The target is the S23 ribosomal protein from the PVC group, possibly just one domain of it: MTQGYRQLEVWKQGKQIAVQIYRITNGPPWDRDWGLRDQVRRAAVSIPSNIGEGDARGSNRDSIRFFRIALGSLAELETQLEIAQEIGYLPPDQLRQLAVDLQLLGARLGALIRSRSDT

The starting design is a 65-residue minibinder: GYDPNNVRGIAQSGRDFYRARVPHPTEDQIREKAGALVDLLARSEGWTDDEARAAYAIFLEEFRR

Modelled complex:
Amino acid sequence: MTQGYRQLEVWKQGKQIAVQIYRITNGPPWDRDWGLRDQVRRAAVSIPSNIGEGDARGSNRDSIRFFRIALGSLAELETQLEIAQEIGYLPPDQLRQLAVDLQLLGARLGALIRSRSDT
Amino acid sequence: GYDPNNVRGIAQSGRDFYRARVPHPTEDQIREKAGALVDLLARSEGWTDDEARAAYAIFLEEFRR
């Protein structure tokens, strides 16, 4: 019996990042910019949500479609965090740490897609 | 457990992901990025120092391609 998506390292990392985005965006200056705050939170939550949905699908082709949606949300989040740093909402050191986490997440997700494509 | 085939897959995907953002990285950029990714991955996986070192060699090989 296959273990659920909760066993996937990529899902665990995606969830951890989403939680961290909520913590980072709680309070000033984010509480004065509901639009950007809601966008980064939505993009961050979408990543593990789509990984979980993809893993729950009945075929590798369907799974990969959702994993690619998760990759798109990752790129969206990267863009929004870079904007946030440039407008002073996010310290450069914190962006650097998040960037490494997101890059590893992308690497893991890409490897998962490749693995599911070969079967 | 440590699986070099899995590590190589992640390294290949990580290179592709990185090159999409930095198409022509310098050797210094490659070493810095590969090191940062392996450090995070090794901590996440609970690898020994020897395993992390082996993973770093794999990442460098793939990122240089």

Two binder helices lie against a helical site, mainly the target's stretch from V100 to R114. On binder helix 1, I10 and S13 cover the small target residues A107 and G110, Q12 hydrogen-bonds to target R114, F17 reaches across target G106, and R21 pairs with target E78. On helix 2, A36, L37, L40 and L41 cover target V100 and L104, flanked by polar contacts from K33 to target Q103 and from S44 and E45 to target R108.

Every verdict on binding comes from a predicted interface, so structures and outcomes alike are computed rather than measured. All mutations are in the binder, and each variant is compared with its parent, the best design so far.

## Variant 1: D16K and R21K

Binding is evaluated for D16K with R21K, which the model finds very harmful. K21 keeps the salt bridge to target E78. D16 only grazes target R114, but K16 puts a positive charge close to that arginine. Repulsion is a plausible cause, though the two mutations are not separated. The starting design remains the parent.

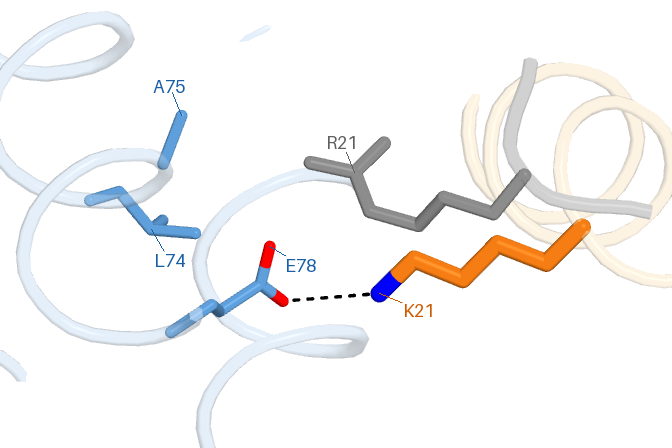
R21K, with the old side chain in gray, the new one in orange, and target L74, A75 and E78 in blue. Only one of the repeated predictions is pictured each time, with dashes for its possible hydrogen bonds; the description keeps to bonds found in a majority of the models.

## Variant 2: S13T and S44P

Following S13T and S44P, the binder is expected to bind far less tightly, and it cannot be placed reliably. In the parent, S13 hydrogen-bonds to the backbone of target A107 and A111, and S44 to target R108. Threonine may crowd that close approach, while proline removes a hydroxyl and may distort helix 2.

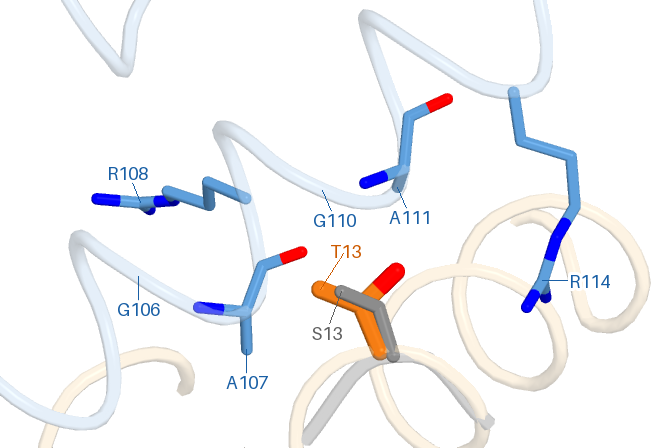
S13T laid onto the parent's pose, with target A107, G110 and A111.

## Variant 3: F17I

With F17I, binding holds about steady, per the model. F17 touches target L74, E78, Q103 and G106, whereas I17 reaches only G106. The ring's wider footprint apparently contributes little. With no gain, the mutation is not kept.

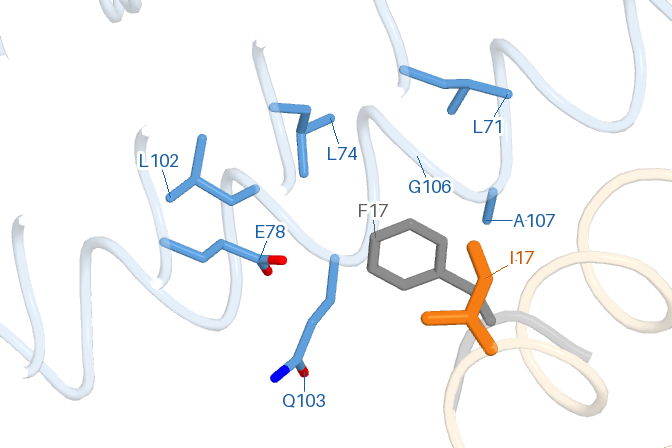
F17I among target L74, E78, Q103 and G106.

## Variant 4: K33E and L40F

The pairing of K33E and L40F hurts predicted binding badly, leaving no trustworthy pose. The parent's K33 hydrogen-bonds to target Q103, and L40 fits against target V100, D101 and L104. Either the reversed charge or the bulkier ring could be responsible.

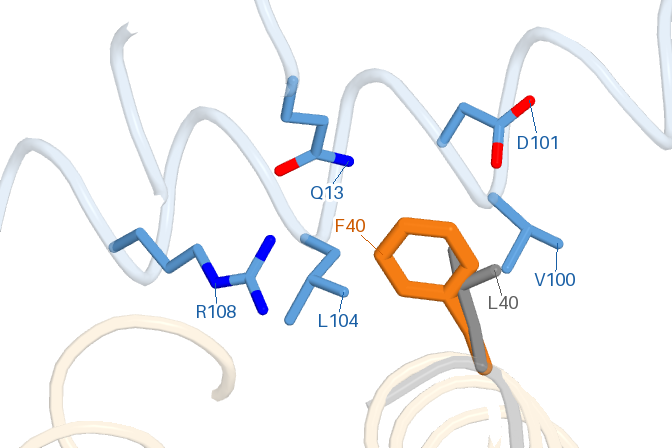
L40F laid onto the parent's pose, with target V100, D101 and L104.

## Variant 5: S13N and L37E

After S13N and L37E, the binder should hold the target much more weakly, by prediction. Its placement becomes uncertain. L37 normally rests on target Q103 and L104, where burying a carboxylate would probably be costly, and asparagine needs more room than S13 beside the target backbone.

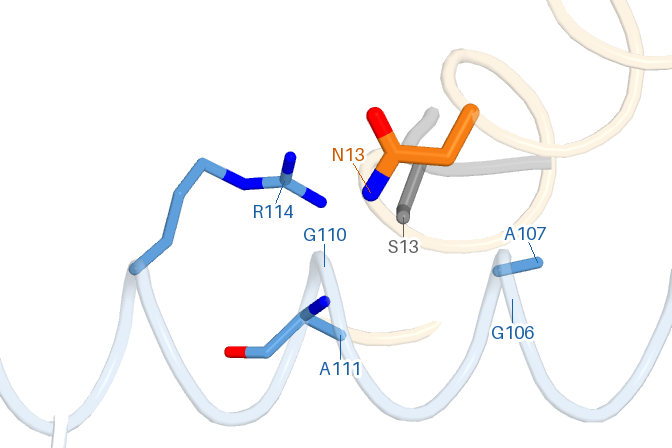
S13N beside target A107, G110 and A111.

## Variant 6: A36Y

With A36Y, modelled binding drops sharply. Both alanine and tyrosine lie against target V100, so the contacts do not explain the loss. The position may simply accommodate a small side chain better.

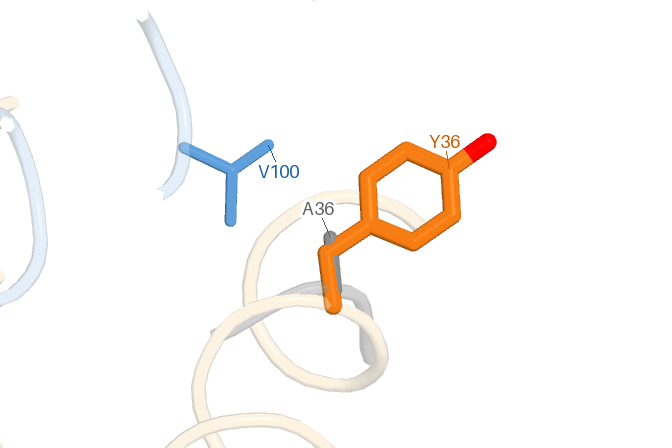
A36Y next to target V100.

## Variant 7: G14V

Binding is evaluated for G14V, which does severe damage in the prediction. G14 only brushes target A107, yet with valine there the model finds no dependable arrangement. The likely value of glycine is the space it leaves, letting helix 1 come close to the target.

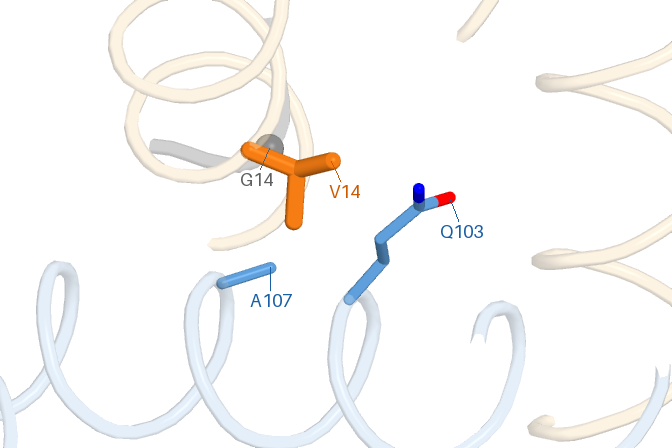
G14V laid onto the parent's pose, with target Q103 and A107.

## Variant 8: S13Q and G14R

Following S13Q and G14R, much weaker binding is expected, and the pose is unresolved. Two small binder residues facing target A107 both become long ones. Crowding would fit the result for G14V, although the share of each mutation is unknown.

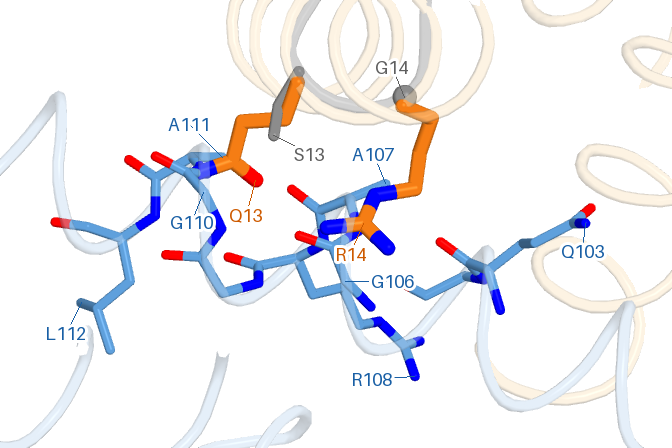
S13Q and G14R laid onto the parent's pose, with target Q103, A107, G110 and A111.

## Variant 9: S13D and L41G

With S13D and L41G, computed binding falls steeply, and no reliable complex emerges. Aspartate cannot donate a hydrogen bond to the target backbone as serine does. Glycine removes the side chain that covers target L104 and may also loosen helix 2.

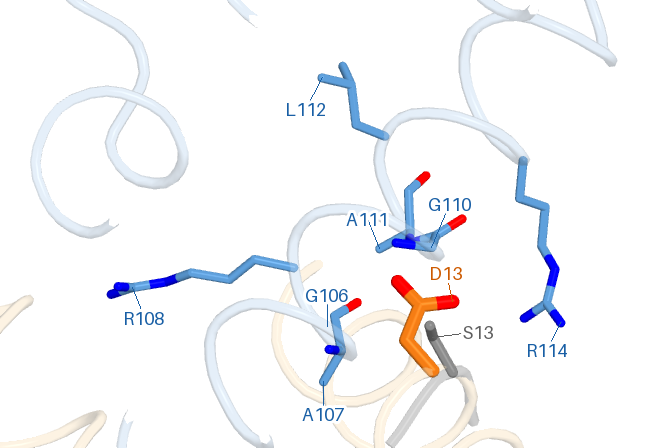
S13D laid onto the parent's pose, with target A107, G110, A111 and R114.

## Variant 10: E45R

Evaluated alone, E45R greatly hurts predicted binding and leaves the pose in doubt. E45 sits near a like charge, target E9, but forms a salt bridge with target R108. Arginine would exchange which neighbour attracts and which repels, so the result suggests that pairing with R108 matters more.

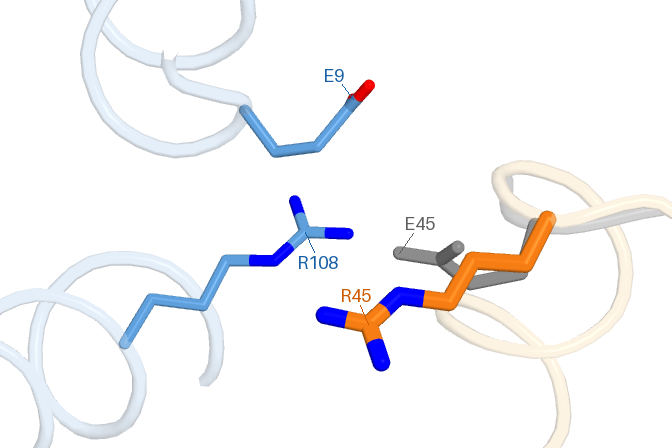
E45R laid onto the parent's pose, with target E9 and R108.

## Variant 11: Q12L

Following Q12L, the binder is predicted to bind about as tightly as the parent. A hydrogen bond to target R114 gives way to packing against the same residue. That bond appears dispensable, or else the packing compensates for it. The parent keeps Q12.

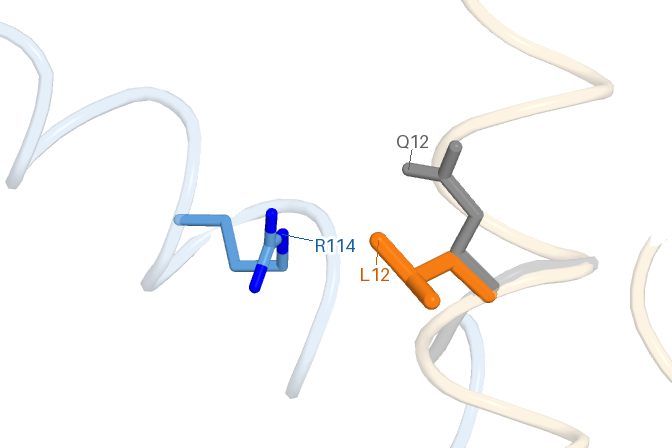
Q12L beside target R114.

## Variant 12: L40W and E45R

With L40W and E45R, binding plunges in the model, which cannot settle on a placement. E45R removes the partner of target R108 and is already very damaging alone. We therefore learn little about whether tryptophan fits over target V100 and L104.

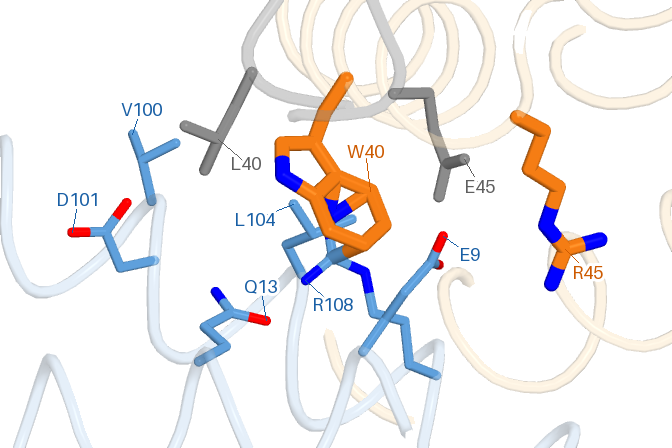
L40W and E45R with target E9, V100, L104 and R108.

## Variant 13: G9S and F17M

Binding is evaluated for G9S with F17M, and the prediction improves. G9 scarcely reaches target A111 and R114, whereas S9 hydrogen-bonds to R114 through both backbone and side chain. M17 retains only target G106 from the ring's contacts, much as I17 does. That resemblance makes serine the likelier source of the gain, but neither mutation is tested alone. Both are carried forward in the new parent.

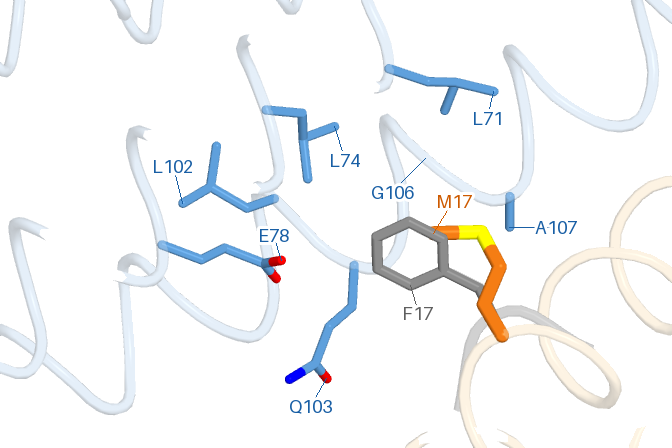
F17M among target L74, E78, Q103 and G106.

## Variant 14: S13D and K33F

After S13D and K33F, the binder is expected to bind far more weakly than its new parent, and its position is uncertain. In that parent, S13 nestles against target A107 and G110 and hydrogen-bonds to R114 and the A111 backbone. Aspartate may fit poorly there despite the nearby positive charge, and phenylalanine cannot replace the hydrogen bond from K33 to target Q103.

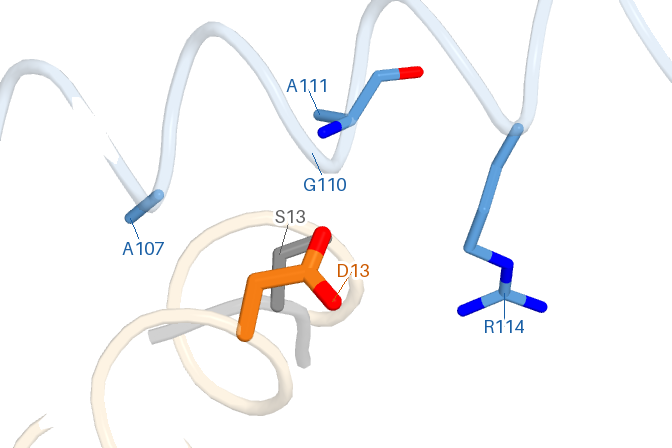
S13D beside target A107, G110, A111 and R114.

## Variant 15: S13R

With S13R alone, binding drops heavily, per the model. R13 still lies against target A107 and G110, but the hydrogen bonds to target A111 and R114 are gone. This isolates position 13 and suggests that it needs a compact side chain able to hydrogen-bond at close range.

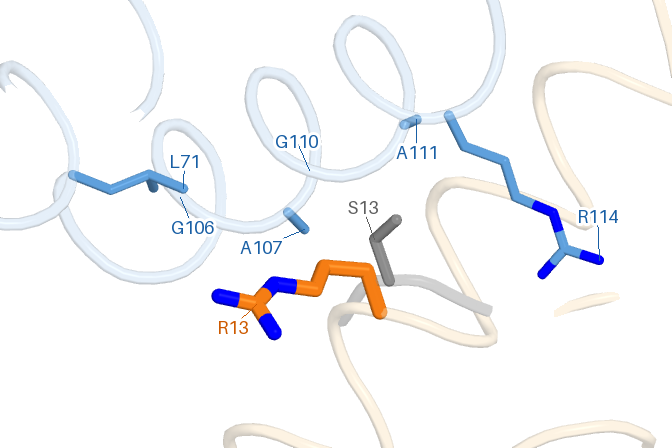
S13R with target A107, G110, A111 and R114.

## Variant 16: I10F and S13V

Together, I10F and S13V badly hurt computed binding, and no convincing pose remains. The parent's I10 sits on target A107 and R108, where a ring may be too bulky. Valine at binder position 13 adds a branch and loses the hydroxyl, so either change could account for the result.

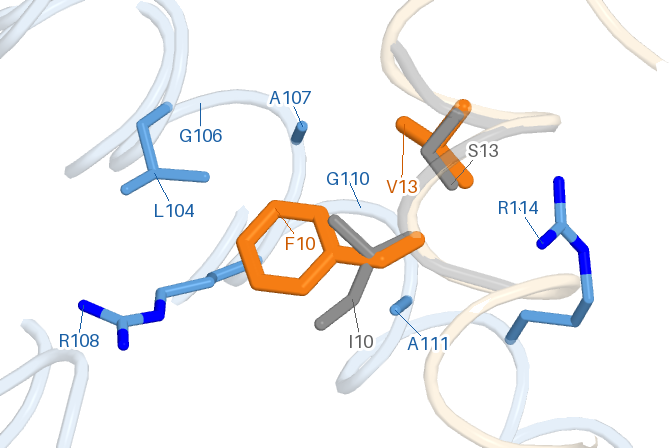
I10F and S13V laid onto the parent's pose, with target A107, R108, G110 and A111.

## Variant 17: S9F and E45L

Following S9F and E45L, the binder is predicted to bind much less tightly, with no well-defined placement. Hydrophobic residues replace the polar partners of two target arginines, S9 for R114 and E45 for R108. Losing those partners probably contributes, though the effects cannot be separated.

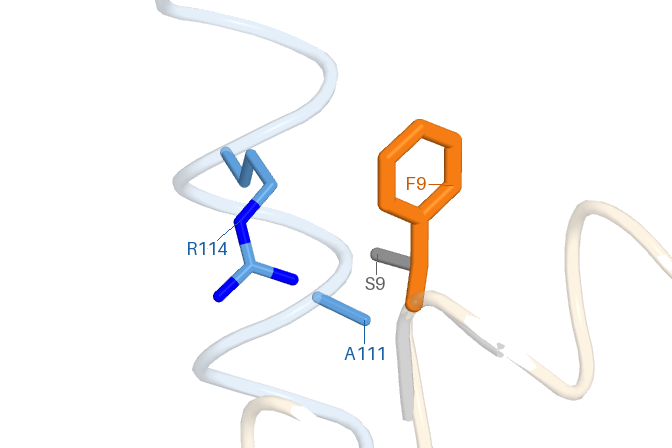
S9F laid onto the parent's pose, with target A111 and R114.

## Variant 18: S44L

With S44L, modelled binding rises. The serine's hydrogen bond to target R108 is lost, and leucine leans against target Q13 instead. Elsewhere, binder L41 gains contact with target R108, and binder R21 forms a salt bridge with target E82. Leucine favors a helix and offers more packing surface, which may seat the binder better. This variant becomes the parent.

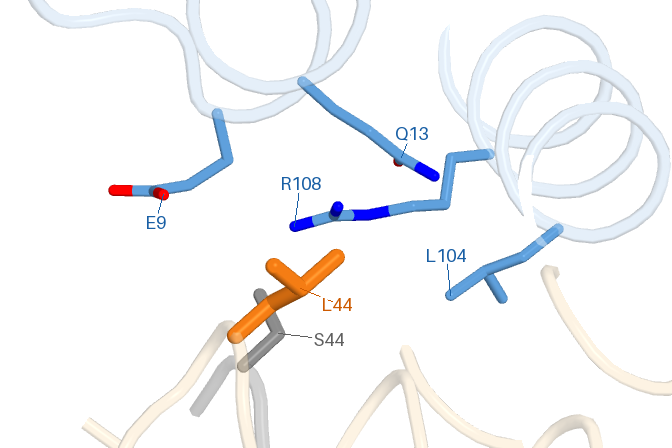
S44L among target E9, Q13, L104 and R108.

## Variant 19: Q12E and L37F

Binding is evaluated for Q12E with L37F, which neither helps nor hurts appreciably in the prediction. E12 turns a glancing contact with target R114 into a salt bridge, and F37 adds target V100 to Q103 and L104. Binder N6 also touches and hydrogen-bonds to target R6, and binder R21 gains a bridge to target E78. The contacts do not explain why these additions bring no benefit. Neither mutation is kept.

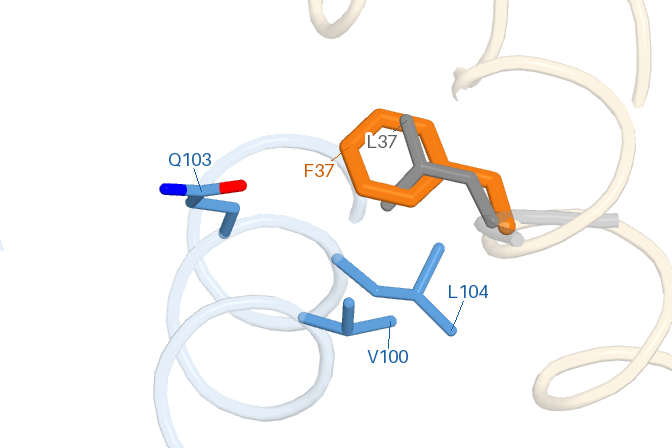
L37F against target V100, Q103 and L104.

## The resulting design

The best design is variant 18, which carries G9S, F17M and S44L and is predicted to bind far better than the start, with a confidently modelled interface.

Its sequence is: GYDPNNVRSIAQSGRDMYRARVPHPTEDQIREKAGALVDLLARLEGWTDDEARAAYAIFLEEFRR

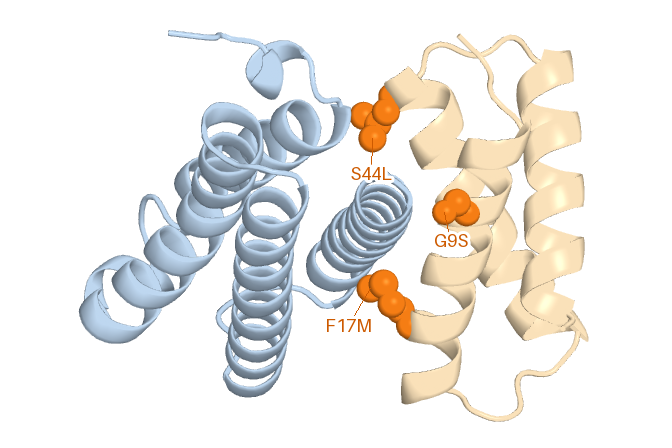
The whole final complex, with the target in pale blue, the binder in pale orange, and the side chains changed by G9S, F17M and S44L as orange spheres.

## What this target wants

On binder helix 1, the predictions favor small residues opposite the flat patch formed by target A107, G110 and A111. Keep S13 and G14, with I10 packing alongside. Single enlargements at 13 and 14 are very costly, and every double mutant that replaces S13 also fares badly. Serine at binder position 9 supplies hydrogen bonds to target R114, though its benefit is seen only together with F17M. Positions 12 and 17 are more forgiving, and 17 need not be aromatic.

On helix 2, they favor a hydrophobic face over target V100 and L104, with alanine at 36 and leucines at 37, 40 and 41, extended toward target Q13 by leucine at 44. Tyrosine at 36 is disfavored, while phenylalanine at 37 is tolerated alongside Q12E. Aromatics at 40 appear only in unfavorable pairs, so the evidence against them is weaker.

Around that face, the favored design pairs binder E45 with target R108, K33 with target Q103, and R21 with target E82. Of these, only E45 is tested alone, and the predictions argue strongly against reversing its charge. They also suggest avoiding new positive charge near target R114 and bulk where the helices approach closely. Extra contacts alone do not guarantee better predicted binding.